# Tuning an antibody Fv against a Rieske domain protein

The starting design is an antibody Fv that sits against strands and loops of a Rieske 2Fe-2S domain-containing protein from Betaproteobacteria. All structures and binding effects here are computed rather than measured.

Target sequence: MPWKKVCSLNDLEKDQIAEFDVQGVLVAVVRGENQPVVIPPMCPHLEEPLCEGVCDGRTLTCHKHLWQWDLETGNPMGLAQKPLKRYDSKVEGDTLFALIDQEILYDYE

Starting design: VH: EVQLVESGGGLIQPGGSLRLSCAASGLTYSSSRRSWVRQAPGKGLEWVSVIYYRGNTNYADSVKGRFTISRDNSKNTLYLQMNSLRAEDTAVYYCARLVLAIDSWGQGTLVTVSS VL: DIQMTQSPSSLSASVGDRVTITCQASQDIDYYLNWYQQKPGKAPKLLIYDASSLYTGVPSRFSGSGSGTDFTFTISSLQPEDIATYYCQQNEDQSLTFGQGTRLEIK

Folding the sequences together gives this model.
């Protein structure tokens, strides 16, 4: 099955945005106020790392052009014009898993 | 479509050095690992080295200390610096892109180490 | 490094036969195992990733199964174009080791 171990929850602090290599797919993990969210590592707008952005518990903000998303839904906020794509994820015990059958990518013009 | 083209192979004497290059084209953004895999004539595939998206590396025991993998992202080019070459390094060297598995391979470049 | 051992080293089979190749890892690699096909003079091609997932465009007669240390690759009905050498490869850790290969020939 394509459920892959991403990290231990012990590796995540509140509002931390961290990157993990999962069998050749780089993902970012954001631990906001709810369950951790697993996302592609780059901003939907431009190829800028989301790990250099900020999370305030619920809202993810990209550092470059300040596009924002609701972490729980992926819905764009403020200036953002594209949704935040996400990998399905689950927690079993202390371990975060993500459903990775293929790398999720954005199309940049 | 992603295309990988190796170059830099040739005939070299034991103890010598070569640098292999792998030019990539057709790449869109990808977080994939890049790797070198070799195959001695008539033999199986042998993993040589890998470089992760963020730049950390690993090597097969048979080449540690002698080979160095590197890349130039501005040129979409992967390199393998091979020093202190031995006869057993004779092989076709493939560059590879790994996303969950190696889904893109170059055509290979032959390195022959012989007196 | 994780050692990968394939069996058999070679085999011959007739068109239409079911062919099975096994791969054993020296330690638990979960299901992070890939299968490749290589024809003479060509670069390898990916067939199966994550033990059982069929790569895009690969015929459904190819399949894989297993987890932990023991893995199986199957061709349900051998075709003439399946003459090749088959390799398993683990993707669990930083070393991406291959099995030694299985050469498949048509009788």
């Amino acid at each position: 099955m394509p459920w892959k171990k991403v990290c231990s929850l012990n590796d995540l602090e509140k509002d931390q945005i961290a990157e993990f290599d999962v069998q050749g797919v780089l993902v970012a993990v954001v631990r906001g106020e709810n369950q951790p969210v697993v996302i592609p590592p780059m901003c939907p707008h431009l190829e800028e790392p989301l790990c250099e952005g900020v999370c305030d518990g619920r809202t993810l903000t990209c550092h470059k052009h300040l596009w924002q998303w609701d972490l729980e839904t992926g819905n764009p906020m403020g200036l953002a014009q594209k949704p935040l794509k996400r990998y399905d994820s689950k927690v079993e015990g202390d371990t975060l898993f993500a459903l990775i059958d293929q790398e999720i990518l954005y199309d940049y013009e | 479509e992603v295309q990988l083209v190796e170059s830099g192979g040739g005939l070299i004497q034991p103890g010598g050095s070569l640098r292999l290059s792998c030019a990539a084209s057709g790449l869109t953004y990808s977080s994939s690992r890049r790797s070198w895999v070799r195959q001695a004539p008539g033999k199986g595939l042998e993993w040589v080295s890998v470089i992760y998206y963020r730049g950390n590396t690993n090597y097969a025991d048979s080449v540690k200390g002698r080979f160095t993998i590197s890349r130039d992202n501005s040129k979409n080019t992967l390199y393998l610096q091979m020093n202190s070459l031995r006869a057993e390094d004779t092989a076709v060297y493939y560059c590879a892109r790994l996303v969950l598995a190696i889904d893109s391979w170059g055509q290979g470049t032959l390195v022959t180490v012989s007196s | 490094d994780i050692q990968m051992t394939q069996s058999p080293s070679s085999l011959s089979a007739s068109v239409g036969d079911r062919v099975t190749i096994t791969c054993q890892a020296s330690q638990d690699i979960d299901y992070y195992l890939n299968w490749y096909q290589q024809k003479p003079g060509k670069a390898p091609k990916l067939l199966i990733y994550d033990a059982s997932s069929l790569y895009t465009g690969v015929p459904s007669r190819f399949s894989g199964s297993g987890s932990g240390t023991d893995f199986t690759f199957t061709i349900s009905s051998l075709q003439p174009e399946d003459i090749a050498t088959y390799y398993c490869q683990q993707n669990e850790d930083q070393s991406l080791t291959f099995g030694q290969g299985t050469r498949l020939e048509i009788k």

Numbering runs sequentially along each chain, without an antibody numbering scheme. CDR-H1 reaches target Met42, Glu47, Glu103 and Leu105, while CDR-H2 meets target Glu19, Asp21, Leu26 and Met42. CDR-H3 lies against target Lys4, Gln23 and Val25. VL touches the target's N-terminal residues, Gln23 and Asp101. Each candidate is built on, and compared with, the baseline: the best design so far.

## VH S31N

What happens when asparagine replaces this CDR-H1 serine?

Predicted binding is reduced. VH Ser31 hydrogen-bonds to target Glu103, whereas Asn31 finds no lasting partner. New packing between VH Thr28 and target Leu105 apparently does not compensate, and the starting design remains the baseline.

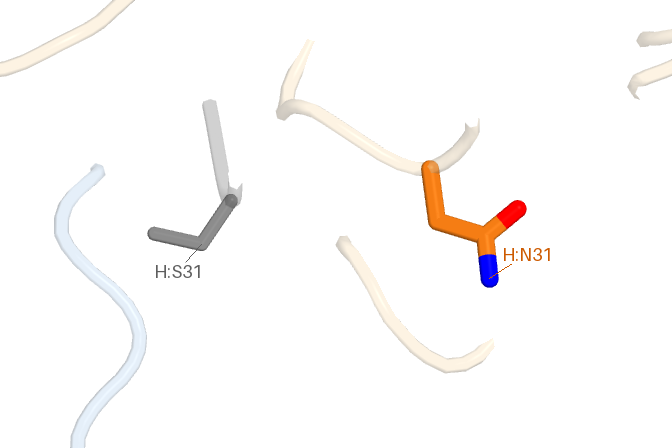
VH S31N, with no target residue near enough to draw; close-ups show old side chains in gray, new ones in orange and target residues in blue. In every panel, a dashed line is a polar contact in that particular model; the text goes by what most predictions agree on, which may be fewer bonds.

## VH V99P

How does a proline in CDR-H3 affect the complex?

It is predicted to stabilize the complex. VH Val99 only grazes target Gln23, Gly24, Val25 and Glu103. With Pro99, a backbone-to-backbone hydrogen bond forms to target Val25, and VH Arg97 gains a salt bridge with target Glu103. Proline restricts the backbone and may hold the loop in a suitable shape. V99P enters the baseline.

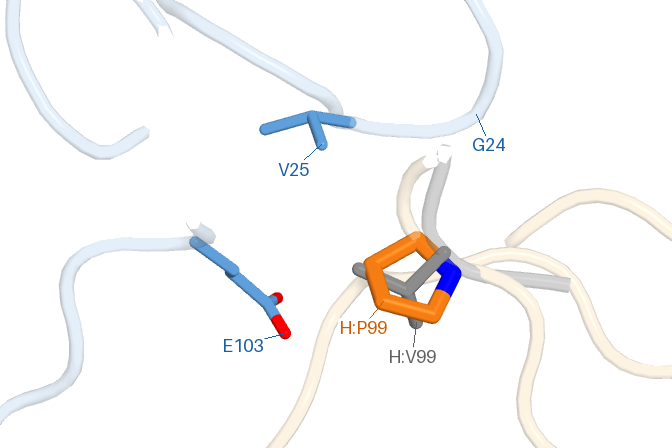
VH V99P beside target Gly24, Val25 and Glu103.

## VH Y29N and VH P99Y

What follows from removing a tyrosine in CDR-H1 and adding one in CDR-H3?

Predicted affinity is much lower. VH Tyr29 packs against target Met42, Glu47 and Tyr108; Asn29 instead meets Leu105, Tyr108 and the Tyr106 backbone. VH Tyr99 lies against target Val25, Gln102 and Glu103 and hydrogen-bonds to the backbone there, but the earlier bond to Val25 disappears. VL Tyr49 also loses its bond to the target Asp101 backbone. The new contacts may come at the cost of loop fit, though neither substitution can be blamed individually. Both are dropped.

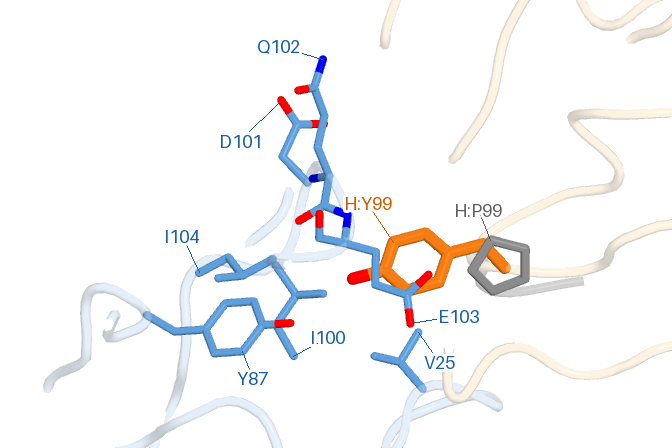
VH P99Y amid target Val25 and Ile100 through Ile104.

## VL N91Y

What does an aromatic ring do at this CDR-L3 position?

The predicted effect is strongly negative. VL Asn91 touches target Gln23 only lightly in the baseline, and with Tyr91 the complex cannot be placed reliably. The ring may be too large, but an uncertain structure cannot establish that. Asn91 stays.

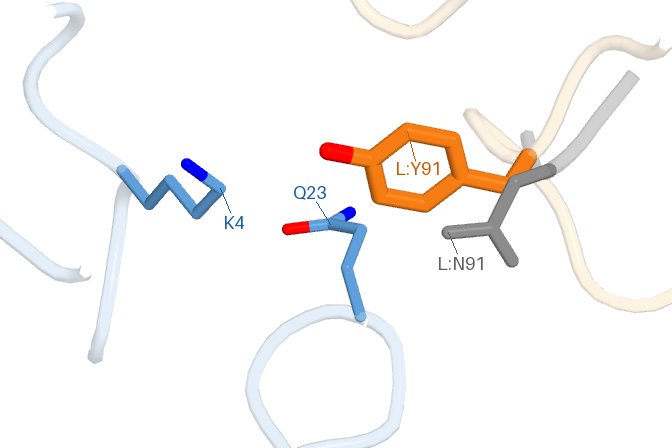
VL N91Y near target Lys4 and Gln23.

## VH S31I and VL Y49F

How does the design respond when two hydroxyl-bearing residues become hydrophobic?

Predicted binding is improved. VH Ser31, by now resting against target Leu26, gives way to an isoleucine that packs against target Pro41, Met42, Glu103 and Leu105. VH Ser30 gains a hydrogen bond to target Glu47, while VH Tyr29 leaves target Met42. In the VL framework, Phe49 still touches target Asp101 but lacks the tyrosine's hydrogen bonds.

A largely nonpolar patch would plausibly suit isoleucine better than serine or asparagine, although the pairing leaves the credit unassigned. Both substitutions are carried forward.

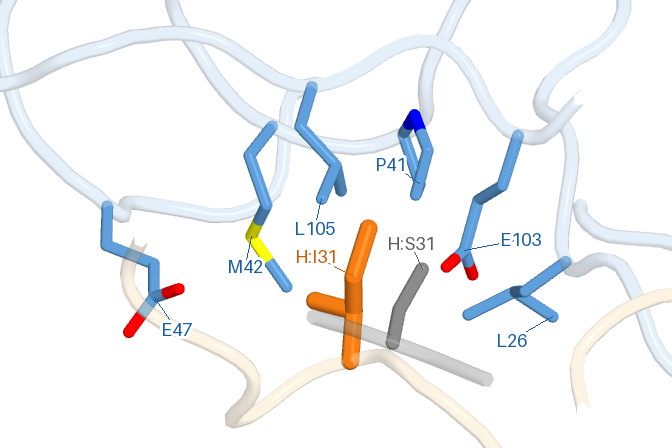
VH S31I with target Pro41, Met42, Glu103 and Leu105.

## VH S32W and VL S52G

What comes of enlarging one serine and trimming another?

The pair is predicted to destabilize the complex severely. VH Trp32 hydrogen-bonds to target Glu103, as Ser32 does, and also packs against it. However, VH Ile31 loses target Glu103 and Leu105, and VH Ser30 loses target Glu47. VL position 52 has no stable contact in either form. The indole may displace its CDR-H1 neighbors, though an indirect effect of glycine remains possible. Both serines stay.

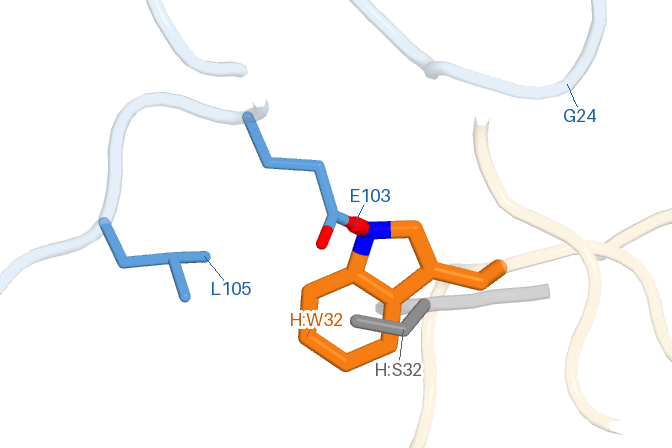
VH S32W near target Gly24, Glu103 and Leu105.

## VL Y31M and VL D50G

What is the effect of changing these residues facing the target's N-terminus?

Predicted affinity is far lower. In the baseline, VL Tyr31 hydrogen-bonds to the backbone of target Trp3, and VL Asp50 forms a salt bridge with target Lys4. Methionine lacks the hydroxyl and glycine the charge, which could explain the decline, but the candidate has no dependable modelled placement. Neither substitution is kept.

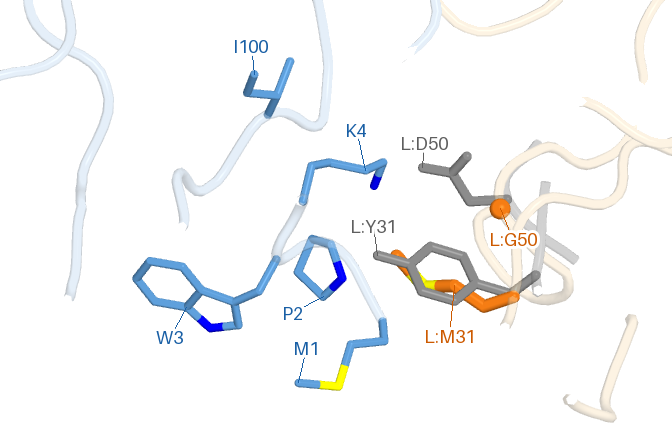
VL Y31M and D50G near target Met1 through Lys4 and Ile100.

## VH Y53L and VH P99S

How do smaller residues fare in CDR-H2 and CDR-H3?

The predicted effect is large and negative. The baseline packs VH Tyr53 against target Leu26 and Met42, and VH Pro99 against target Glu103. Leucine offers less surface and serine more backbone freedom. Either might matter, but the candidate's structure is too uncertain to say, and the baseline stands.

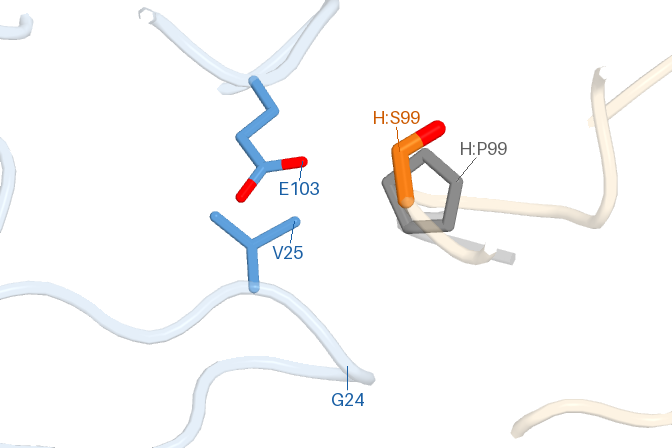
VH P99S near target Gly24, Val25 and Glu103.

## VH L27R and VH Y29F

What happens when CDR-H1 gains a positive charge and loses a hydroxyl?

Predicted affinity is higher. VH Leu27 merely brushes target Leu105, whereas Arg27 packs against it, hydrogen-bonds to its backbone and forms a salt bridge with target Asp107. It also approaches the like charge of target Lys85, apparently a tolerable cost. VH Tyr29 has no persistent contact at this stage, and Phe29 only skims target Leu105. The contacts point toward arginine, though it is not tested alone. Both substitutions join the baseline.

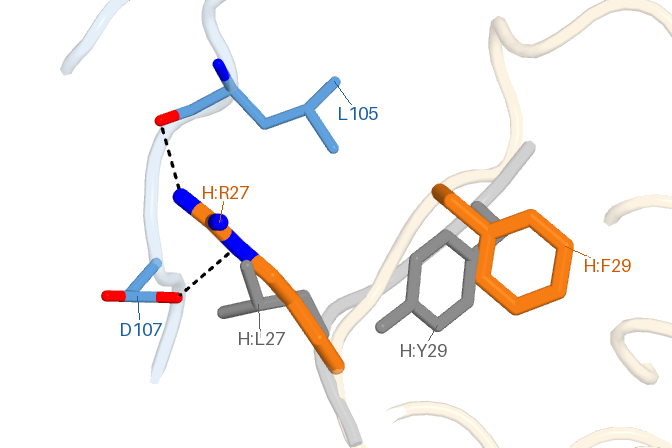
VH L27R and Y29F beside target Leu105 and Asp107.

## VH R54K

How does lysine compare with arginine in CDR-H2?

Predicted binding is essentially unchanged. Both form a salt bridge with target Glu19, suggesting that either positive group serves here. The baseline retains VH Arg54.

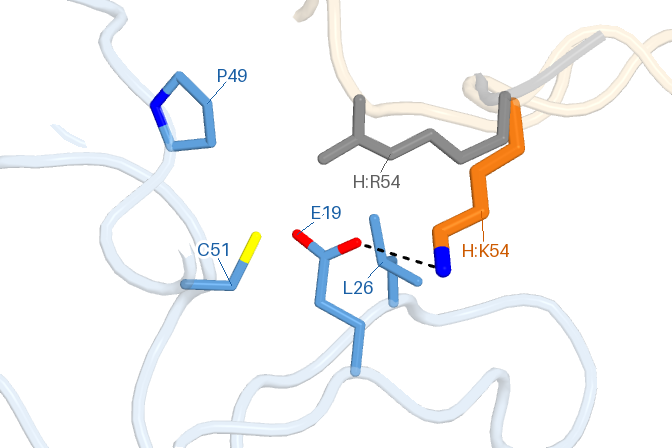
VH R54K with target Glu19, Leu26, Pro49 and Cys51.

## VH P99W and VL S53R

What do a tryptophan in CDR-H3 and an arginine in CDR-L2 bring?

Predicted binding is sharply reduced. Where VH Pro99 touches target Glu103, Trp99 spreads over Val25 and Ile100 through Glu103. VL Arg53 forms a salt bridge with target Asp101, which Ser53 does not reach. Yet VH Ile31 loses target Glu103 and Leu105, VH Arg27 loses its backbone bond to target Leu105, and VH Asp103 comes near the similarly charged target Glu103. The added bulk may shift the Fv at the expense of CDR-H1. The candidate is set aside.

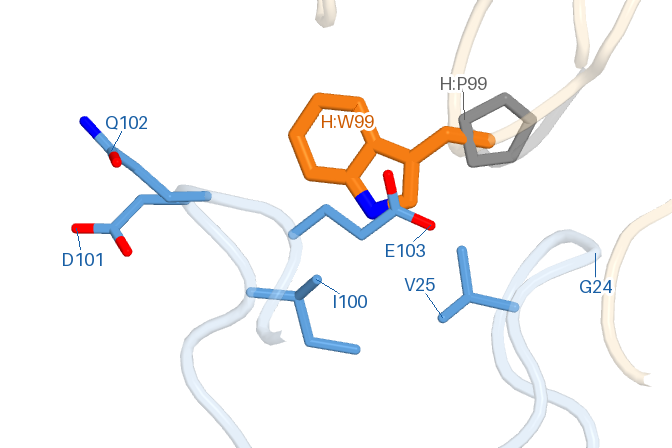
VH P99W against target Val25 and Ile100 through Glu103.

## VH P99V and VH L100Y

What results from restoring valine and placing tyrosine next to it?

Predicted affinity is much lower, and the binding geometry is uncertain. In the baseline, VH Pro99 meets target Glu103, while VH Leu100 nestles among target Lys4, Val25, Ile100 and Asp101. Valine reverses an earlier predicted gain, and tyrosine may fit the leucine's space poorly. Neither is adopted.

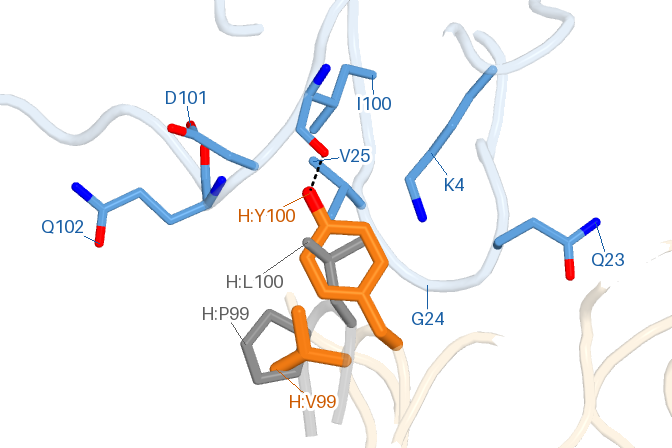
VH P99V and L100Y near target Lys4, Val25, Ile100 and Asp101.

## VH Y52L and VL S53N

How does the complex respond to substitutions in CDR-H2 and CDR-L2?

The predicted effect is about neutral. VH Leu52 packs against target Asp21 as Tyr52 does, and VL position 53 still makes no lasting contact. VL Glu92 and Gln94 gain hydrogen bonds to target Gln23 and Asp21 respectively, while VH Ile31 loses target Glu103. These shifts may offset one another. The baseline is retained.

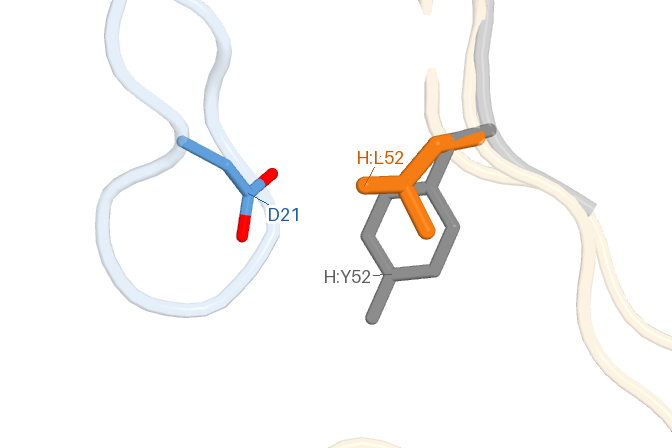
VH Y52L beside target Asp21.

## VH P99R

What does arginine do at a position facing a target glutamate?

It is predicted to destabilize the complex greatly. VH Arg99 keeps the proline's contact with target Glu103 and adds a salt bridge, but VH Arg27 lets go of target Leu105 and VH Ser30 loses target Glu47. This single substitution suggests that proline's compact, constrained shape matters more than charge pairing, consistent with every other variant here. Pro99 stays.

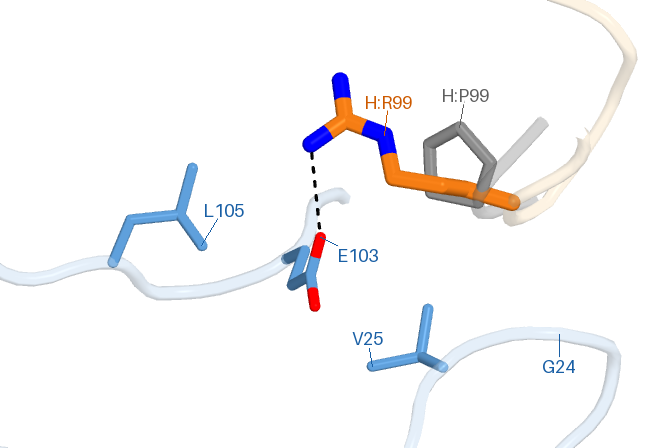
VH P99R with target Gly24, Val25, Glu103 and Leu105.

## VH L98I and VH L100K

What happens when both leucines flanking the proline are replaced?

The predicted effect is strongly negative, with no trustworthy arrangement of the complex. VH Leu98 only grazes target Gly24, but VH Leu100 is well surrounded. Lysine there would bring a charge near target Val25, Ile100 and Lys4, a plausible mismatch despite nearby Asp101. Isoleucine's share is unknown, and both leucines remain.

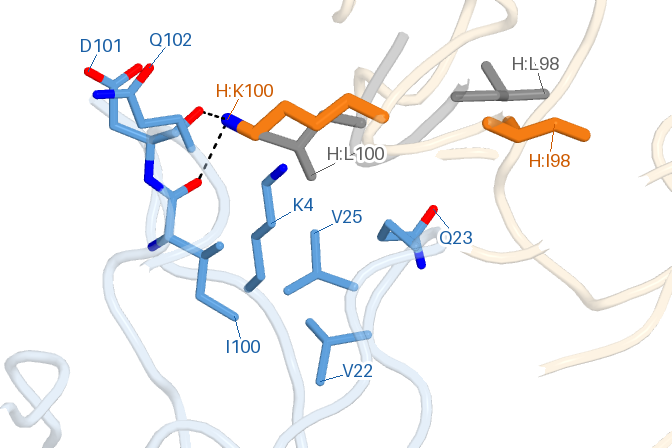
VH L98I and L100K near target Lys4, Gln23, Val25 and Ile100.

## VH Y53R

How does arginine compare with this CDR-H2 tyrosine?

Predicted affinity is lower. VH Tyr53 covers target Leu26 and Met42, whereas Arg53 keeps only Leu26. VL Tyr31 and Tyr32 also lose their packing against target Pro2 and Lys4 respectively. Together with the leucine candidate, this suggests that a broad ring suits this hydrophobic surface. Tyr53 is kept.

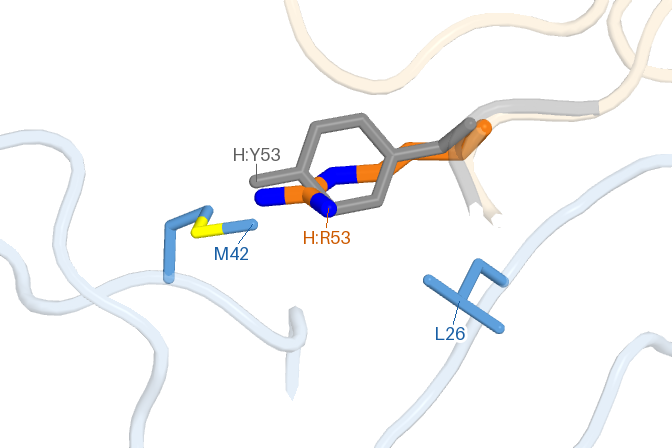
VH Y53R beside target Leu26 and Met42.

## VH S30A and VL Y32Q

What follows from alanine in CDR-H1 and glutamine in CDR-L1?

Predicted binding is reduced. VH Ala30 cannot make the serine's hydrogen bond to target Glu47. VL Gln32 keeps contact with target Gln23 and hydrogen-bonds to it, but gives up the tyrosine's packing against target Lys4. VH Arg27 also loses its backbone bond to target Leu105, and VH Ile31 leaves target Glu103. The losses appear to outweigh the new bond, so the baseline holds.

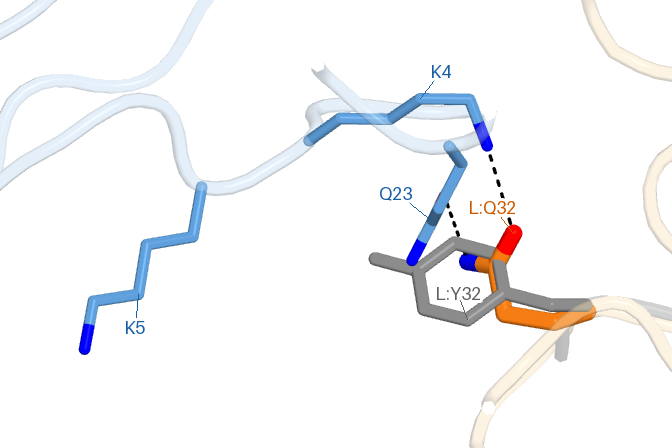
VL Y32Q near target Lys4, Lys5 and Gln23.

## The resulting design

The best design overall carries VH L27R, Y29F, S31I and V99P with VL Y49F. Its predicted binding is greatly improved over the start, and its interface is modelled with confidence.

Final design: VH: EVQLVESGGGLIQPGGSLRLSCAASGRTFSISRRSWVRQAPGKGLEWVSVIYYRGNTNYADSVKGRFTISRDNSKNTLYLQMNSLRAEDTAVYYCARLPLAIDSWGQGTLVTVSS VL: DIQMTQSPSSLSASVGDRVTITCQASQDIDYYLNWYQQKPGKAPKLLIFDASSLYTGVPSRFSGSGSGTDFTFTISSLQPEDIATYYCQQNEDQSLTFGQGTRLEIK

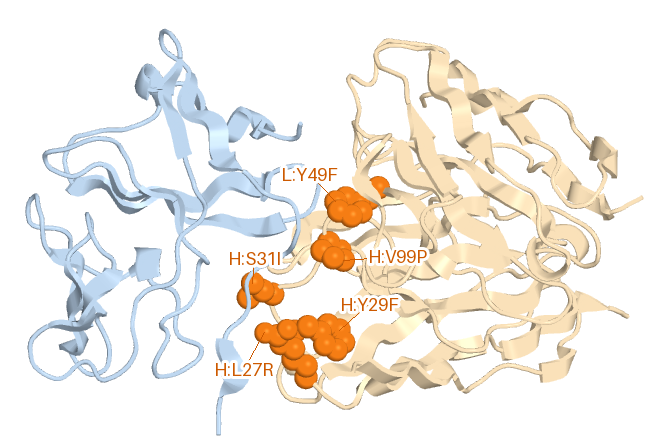
The whole final complex, with the target in pale blue, the binder in pale orange and side chains that differ from the start as orange spheres.

## What this target wants from a binder

The predictions favor hydrophobic packing with well-placed charges around it. In CDR-H3, they favor proline at VH 99, with leucine at VH 100 against target Val25 and Ile100. Isoleucine at VH 31 and tyrosine at VH 53 cover the surface around target Met42, while serines at VH 30 and 32 hydrogen-bond to target Glu47 and Glu103.

Favored charge pairs are VH Arg27 with target Asp107, VH Arg97 with target Glu103, VH Arg54 or Lys54 with target Glu19, and VL Asp50 with target Lys4. VL Tyr31, Tyr32 and Asn91 hold the target's N-terminus and Gln23, and VL Phe49 rests on target Asp101. VH 52 appears to accept leucine as well as tyrosine.

The predictions argue against replacing VH Pro99, or putting asparagine at VH 31, arginine at VH 53 or tyrosine at VL 91. Evidence from paired substitutions is less specific, but discourages bulk at VH 32 and tyrosine or lysine at VH 100. Above all, a new contact tends not to be favored when it costs the existing fit of CDR-H1.